A nanobody against a strand of a WD40 repeat protein

The site on this target, a WD40 repeat domain-containing protein from Actinomycetes, posed a mixed chemical problem. It offered a β-strand with backbone groups available for hydrogen bonding, but its side chains placed charged and hydrophobic groups side by side, and a binder had to accommodate both. All structures and outcomes described here were computed rather than measured, and real binding may differ.

Target sequence: MNGRTMVVAVGADNALHRWDLTTQEPIGAPMTGHTDRIQTLGTATVAGRAIAVTGSDDATTRVWDLASGHQIGDPITGHHLQMVTETAGTPVAVTASEDGIRVWDLTLATR

Starting nanobody sequence: DVQLVESGGGLVHPGGSLRLSCAASGRTVSDYAVGWFRQAPGKDREFVAAIGWGSDITYYADSVQGRFTISRDNDKNSVYLQMNSLKPEDTAVYYCAALGGKYLSVSRSEYDYWGRGTQVTVSS

Structure prediction before any mutation:
Amino acid sequence: MNGRTMVVAVGADNALHRWDLTTQEPIGAPMTGHTDRIQTLGTATVAGRAIAVTGSDDATTRVWDLASGHQIGDPITGHHLQMVTETAGTPVAVTASEDGIRVWDLTLATR
Amino acid sequence: DVQLVESGGGLVHPGGSLRLSCAASGRTVSDYAVGWFRQAPGKDREFVAAIGWGSDITYYADSVQGRFTISRDNDKNSVYLQMNSLKPEDTAVYYCAALGGKYLSVSRSEYDYWGRGTQVTVSS
């Protein structure tokens, strides 16, 4: 973020919260959509855009634009977020289901 | 509606190299995540490597990481598996497979289209 240090945290309200670490003030509204506890959170930067990926007990994985606070695309249902990481320099989300492991290219999520 | 044909298998000594090819027809290979799987005698078909839809992300089984490289050539409508530092444990029939989702998968049950396989034998 341009001159801004942001912390992203999960609240008891099943929402994702953004804070400006320097000022210790909230940034915008809570990012809502999940209907149960958020268990897993990861972040990445894609083409200069800061994003978050959340996995919840509501059996969805969601992707968020941290600048706008809006969800990107539809929730991924039936898959549990394991981690956000990089493979060969490309940010990916790794999810699990009863059928196995999927690896999601996060650069496609922002298109 | 994509048809896949593997080639490039053969007999090689331990430590050697082979390059497998997966030629696609009917549809462009760039519309699919493509995976390589292998099946040794008496074993289940297991994941080897995959290359993703659109952006060419790659993912490898631990047993081949650092030795095998998957790549795509859209001009030839083909996917390749470069296999270096081959071991007797790599002996298997190798299959390429295609999946039409915006993700790659390590699970063979998620792949919709399969080739017929090519034999790789690593032996003295």
């Amino acid at each position: 973020m341009n001159g801004r240090t942001m912390v992203v945290a999960v609240g008891a309200d099943n929402a994702l919260h953004r804070w400006d670490l320097t000022t210790q003030e909230p940034i915008g509204a809570p990012m809502t959509g999940h209907t149960d506890r958020i268990q897993t959170l990861g972040t990445a930067t894609v083409a200069g855009r800061a994003i978050a990926v959340t996995g919840s007990d509501d059996a969805t994985t969601r992707v968020w634009d941290l600048a706008s606070g809006h969800q990107i695309g539809d929730p991924i249902t039936g898959h549990h977020l394991q981690m956000v990481t990089e493979t060969a320099g490309t940010p990916v989300a790794v999810t699990a289901s009863e059928d196995g492991i999927r690896v999601w290219d996060l650069t496609l999520a922002t298109r | 509606d994509v048809q896949l044909v593997e080639s490039g298998g053969g007999l090689v000594h331990p430590g050697g190299s082979l390059r497998l090819s997966c030629a696609a027809s009917g549809r462009t290979v760039s519309d699919y995540a493509v995976g390589w799987f292998r099946q040794a005698p008496g074993k289940d078909r297991e994941f080897v490597a995959a290359i993703g839809w659109g952006s060419d992300i790659t993912y490898y089984a631990d047993s081949v990481q650092g030795r095998f490289t998957i790549s795509r050539d859209n001009d030839k409508n083909s996917v390749y598996l470069q296999m270096n530092s081959l071991k007797p444990e790599d002996t298997a029939v190798y299959y390429c497979a295609a999946l039409g989702g915006k993700y790659l998968s390590v699970s063979r049950s998620e792949y919709d289209y399969w080739g017929r396989g090519t034999q790789v034998t690593v032996s003295s």

Numbering is sequential along each chain and follows no antibody scheme. In the starting design, CDR3 paired with the target strand through backbone hydrogen bonds from Leu104 to target Val103 and from Val106 to target Ile101. Binder Tyr103 and Glu110 both engaged target Arg102, while Trp53, Ser55, Ile57 and Thr58 of CDR2 met the neighboring surface. Each mutation was made in the binder, on the best design so far.

Introducing Leu104→Ala gave a predicted decline in binding. Leucine had both paired with the backbone of target Val103 and packed against that residue, whereas the mutant could not be placed confidently. Alanine can form the same backbone bonds, so the loss of hydrophobic packing was the likelier cause.

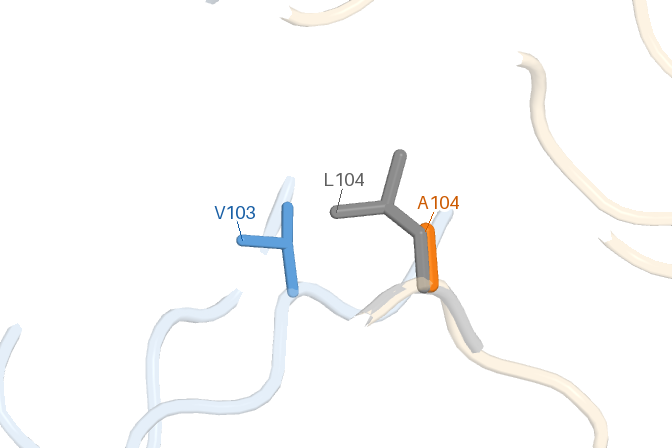
Leu104→Ala beside target Val103, with the old side chain gray, the new one orange and the target blue. These views use one predicted model apiece and draw its polar contacts as dashes; the discussion ignores those that don't recur across predictions.

For Ser109→Asn, the prediction was that binding stayed flat. This CDR3 serine had only grazed target Asp99, and asparagine found no lasting contact, suggesting that the position contributed little. Serine was retained.

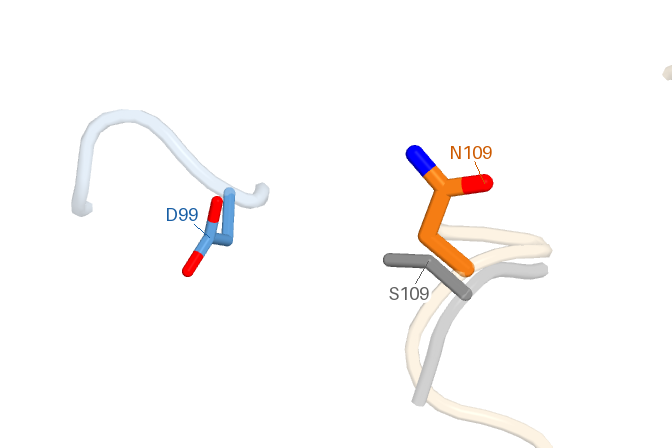
Ser109→Asn near target Asp99.

When Ser105→Arg was introduced, the model showed looser binding. The serine sat between the two strand-pairing residues of CDR3 and only brushed target Ile101. With arginine, no reliable complex emerged, perhaps because a long side chain was hard to fit so close to the paired backbones.

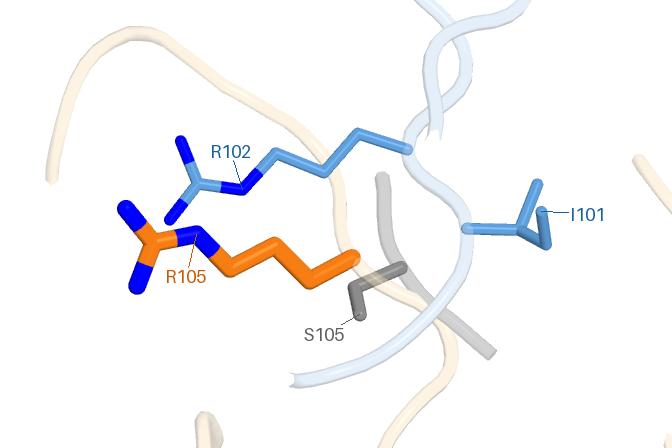
Ser105→Arg laid onto the earlier design's pose, with target Ile101 and Arg102.

With Glu110→Asp in place, the binder was predicted to outperform the best design so far. The shorter acid kept the salt bridge to target Arg102 but no longer packed against it. Elsewhere, binder Tyr103 lost its hydrogen bond to that arginine, and binder Tyr59 gained packing on target Ile101. A shorter link to the arginine may have let the nanobody settle more favorably. Asp110 was carried forward.

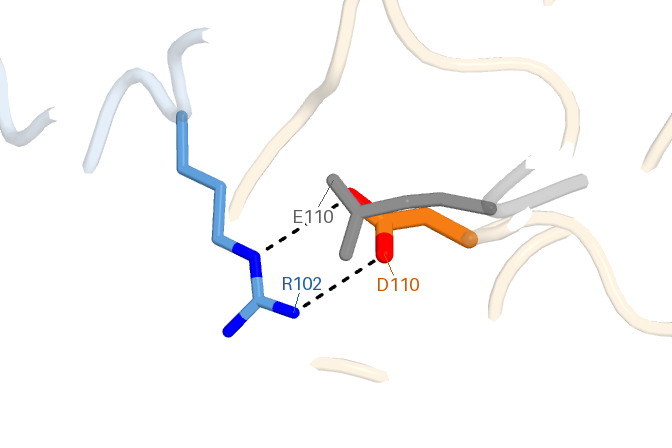
Glu110→Asp beside target Arg102.

Introducing Lys102→Tyr produced no real shift in computed binding. The CDR3 lysine had made only glancing contact with target Trp104 and Asp105. Tyrosine formed a backbone hydrogen bond with target Asp105 and rested against target Leu108, so the contacts did not explain the lack of a gain. Lysine stayed.

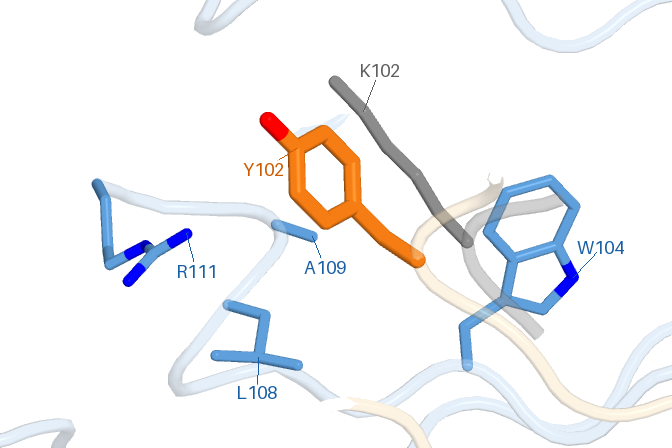
Lys102→Tyr with target Trp104, Leu108, Ala109 and Arg111.

The call for Tyr103→Met was that predicted binding was sharply down. The tyrosine had lain against target Arg102 and Trp104, and the mutant had no convincing bound position. A flat ring suits the faces of arginine and tryptophan, and flexible methionine probably could not reproduce that fit through hydrophobicity alone.

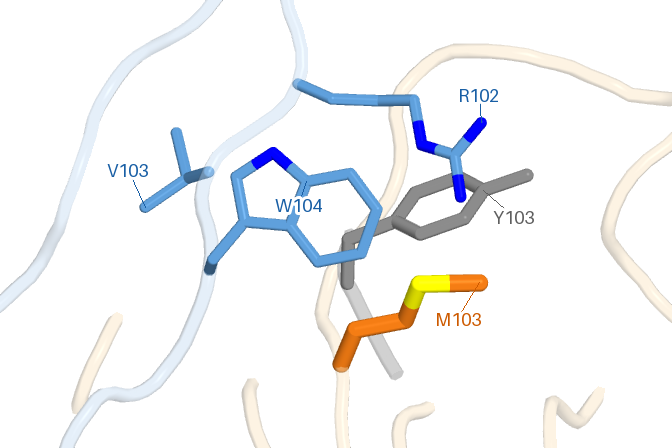
Tyr103→Met with target Arg102, Val103 and Trp104.

When Ile57→His was made in CDR2, modelled binding became far looser. Isoleucine had nestled among target Thr87, Thr90, Val92 and Asp105, but histidine left the complex uncertain. The valine and the threonine methyl groups offered a small nonpolar patch, which presumably suited a branched aliphatic chain better than a polar ring.

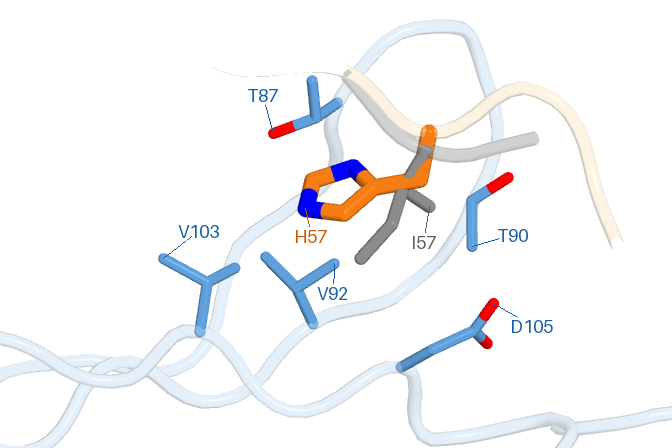
Ile57→His among target Thr87, Thr90, Val92, Val103 and Asp105.

With Ser105→Asn in place, the binder was predicted to fall far short of the best design so far. Serine had only skimmed target Ile101 and Arg102, yet this mutant could not be docked with confidence. Asparagine is neutral and only modestly larger, so limited room seemed a better explanation than charge for both replacements tried here.

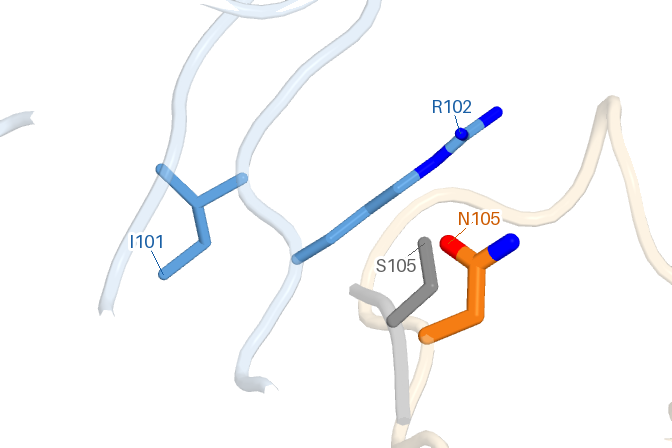
Ser105→Asn overlaid on the earlier design's pose, with target Ile101 and Arg102.

Introducing Asp110→Thr brought a steep decline in expected binding. Aspartate had formed the salt bridge to target Arg102, and with threonine the model found no dependable arrangement. A hydroxyl can hydrogen bond to arginine, but it apparently could not stand in for the negative charge.

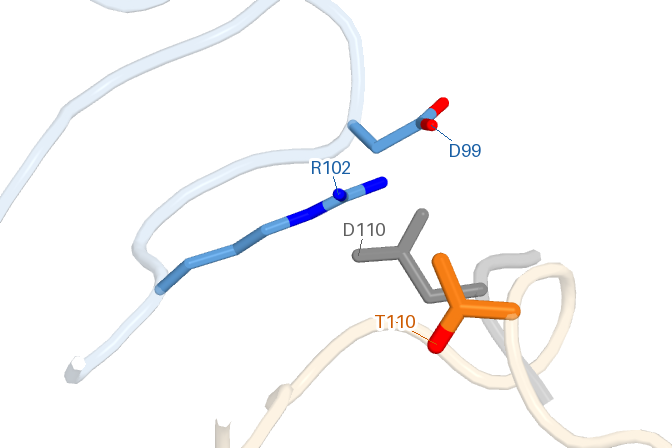
Asp110→Thr near target Asp99 and Arg102.

For Ser105→Phe, the prediction put binding far down. Serine's light contact with target Ile101 and Arg102 gave way to an unresolved interface. A phenyl ring could in principle pack against either residue, but here its bulk more likely obstructed the strand pairing.

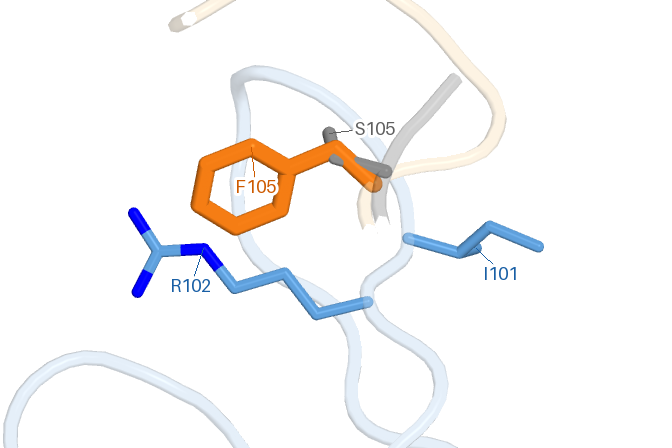
Ser105→Phe laid onto the earlier design's pose, beside target Ile101 and Arg102.

When Tyr103→Arg was introduced, the model showed much looser binding. The ring that had packed against target Arg102 and Trp104 was gone, and the binder's placement became doubtful. Arginine can stack on tryptophan, but it would also bring a positive charge next to the target's own. Taken with the methionine result, this pointed to a need for the aromatic ring.

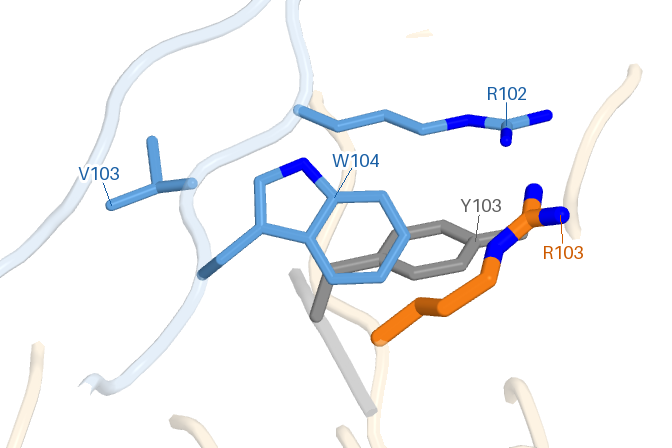
Tyr103→Arg superposed on the earlier design's pose, with target Arg102, Val103 and Trp104.

With Leu104→Gly in place, the modelled binder underperformed the best design so far by a wide margin. No trustworthy interface replaced leucine's backbone bond and packing with target Val103. Like alanine, glycine removed hydrophobic surface, and it may also have made this stretch of CDR3 too flexible to hold a strand shape.

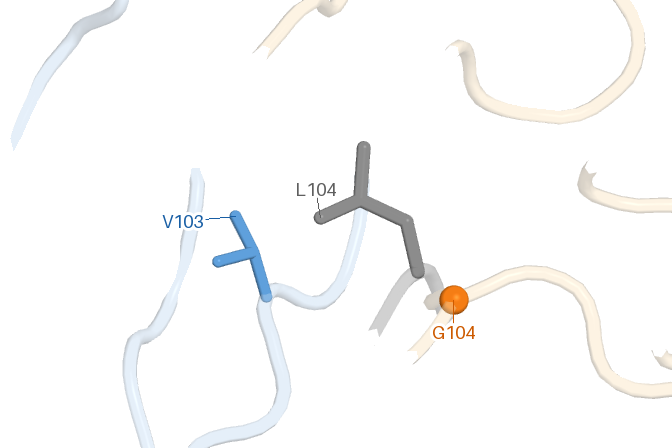
Leu104→Gly overlaid on the earlier design's pose, with target Val103.

Introducing Asp110→Asn gave a large predicted decline in binding. Asparagine nearly matches aspartate in size and shape but cannot form a salt bridge with target Arg102, and the mutant had no well-defined binding mode. This was the clearest sign that the charge itself mattered.

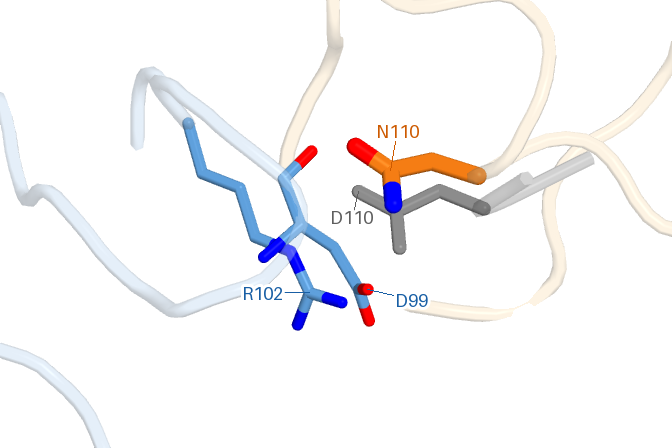
Asp110→Asn near target Asp99 and Arg102.

The call for Leu104→Pro was that computed binding was steeply down. The model no longer placed the binder reliably. Proline lacks the amide hydrogen used in strand pairing and restricts the backbone, so it probably disturbed the hydrogen bonding to target Val103 as well as the packing that leucine had supplied.

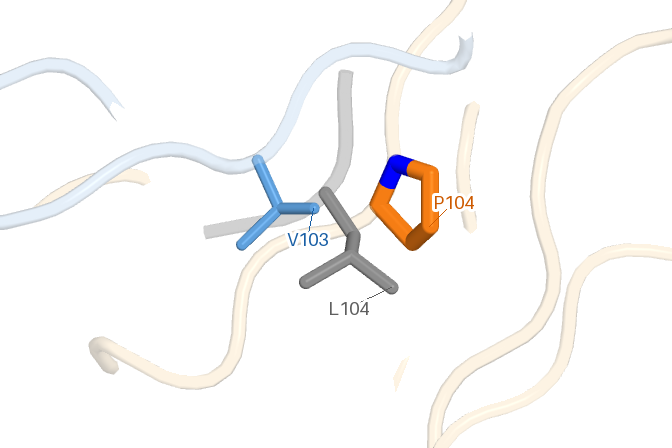
Leu104→Pro beside target Val103.

When Trp53→Ser was made in CDR2, the model showed much tighter binding. Tryptophan had packed against Leu108 in the target's helix, which serine scarcely reached. Binder Lys102 now lay against that leucine and formed a backbone hydrogen bond with target Asp105, while binder Ile57 gained contact with target Val103. The bulky indole may have been preventing a closer fit. Similar contacts at binder position 102 had brought no gain in the tyrosine mutant, so they were unlikely to be the whole explanation. Ser53 was carried forward with Asp110.

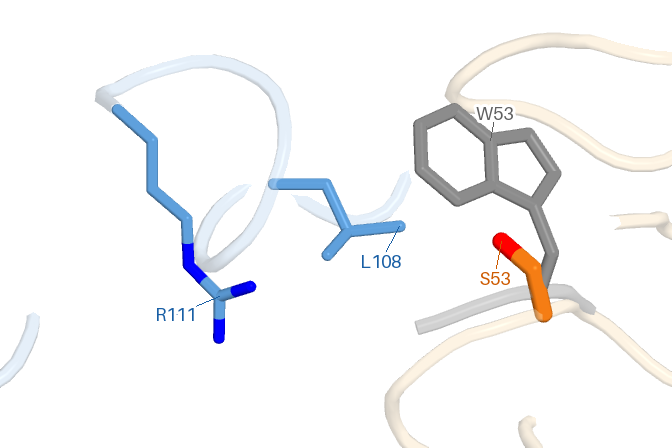
Trp53→Ser with target Leu108 and Arg111.

With Ser105→Arg in place, now alongside Ser53 and Asp110, the binder was predicted to fall far below the best design so far. Serine had still made only faint contact with target Ile101 and Arg102, and arginine again yielded no credible complex. The changes elsewhere had apparently opened no room at this position.

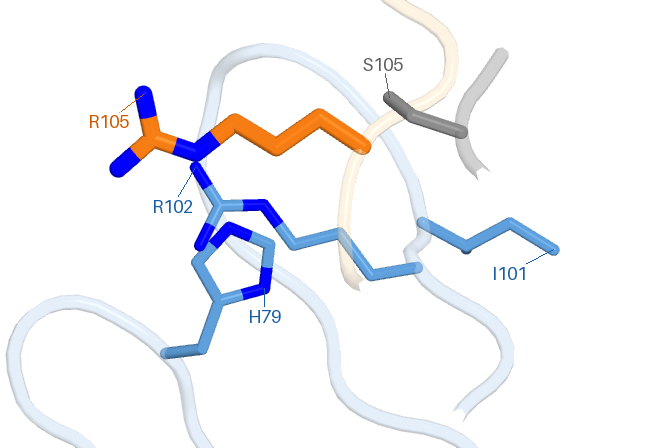
Ser105→Arg laid onto the earlier design's pose, with target His79, Ile101 and Arg102.

Introducing Val106→Thr gave a predicted improvement in binding. Valine had packed against target Gly100 and Ile101 and paired with the backbone of the latter. Threonine gave up the glycine contact, kept both interactions with the isoleucine, and added a side-chain hydrogen bond to its backbone. Binder Ser55 also gained a hydrogen bond to target Thr107. Threonine probably helped by preserving valine's branched shape while offering a hydroxyl to the strand edge, and it was kept.

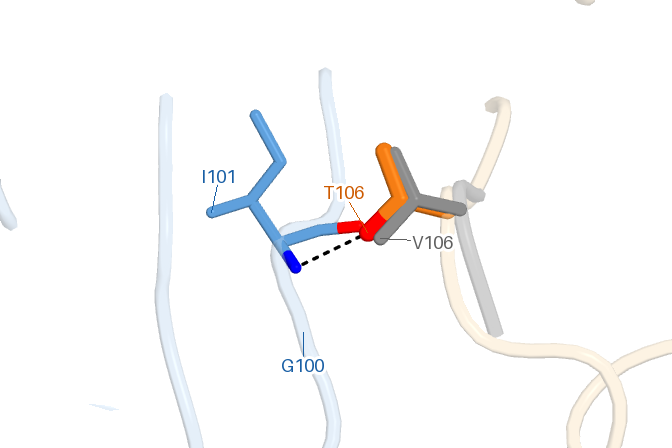
Val106→Thr beside target Gly100 and Ile101.

The best design overall combined Trp53→Ser, Val106→Thr and Glu110→Asp. It was predicted to bind far better than the starting nanobody, and its interface was modelled with confidence.

Final sequence: DVQLVESGGGLVHPGGSLRLSCAASGRTVSDYAVGWFRQAPGKDREFVAAIGSGSDITYYADSVQGRFTISRDNDKNSVYLQMNSLKPEDTAVYYCAALGGKYLSTSRSDYDYWGRGTQVTVSS

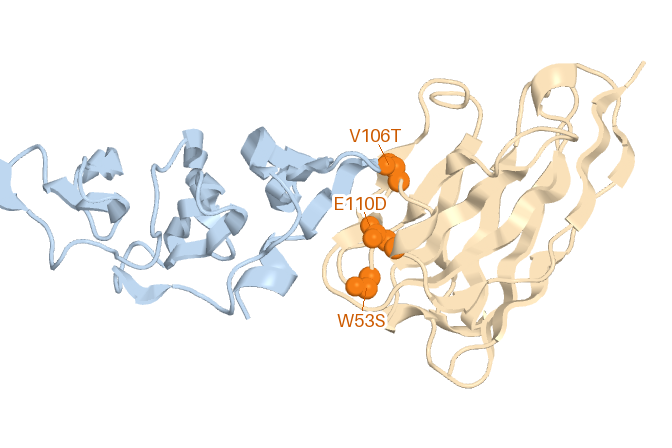
The final complex, with the target pale blue, the binder pale orange and the side chains changed from the start as orange spheres.

The predictions favored a binder whose CDR3 paired with the target strand, with backbone bonds from binder positions 102, 104 and 106 to target Asp105, Val103 and Ile101, respectively. Along that loop they preferred an aromatic tyrosine at 103 against target Arg102 and Trp104, a hydrophobic leucine at 104, a small serine at 105, a hydrogen-bonding threonine at 106, and a short acid at 110 for target Arg102. In CDR2 they favored a small residue at 53 and an aliphatic isoleucine at 57. Binder Ser55, Tyr59 and Ser107 also made contacts but were never varied, while positions 102 and 109 each tolerated the one replacement tried.

The predictions argued against neutralizing binder position 110, removing the ring at 103, putting a small residue or proline at 104, or placing a polar ring at 57. They also disfavored bulk at 53 and 105, two places where contacts alone were a poor guide: a tryptophan that packed against the target was better removed, while a serine that hardly met it tolerated none of the larger residues tried.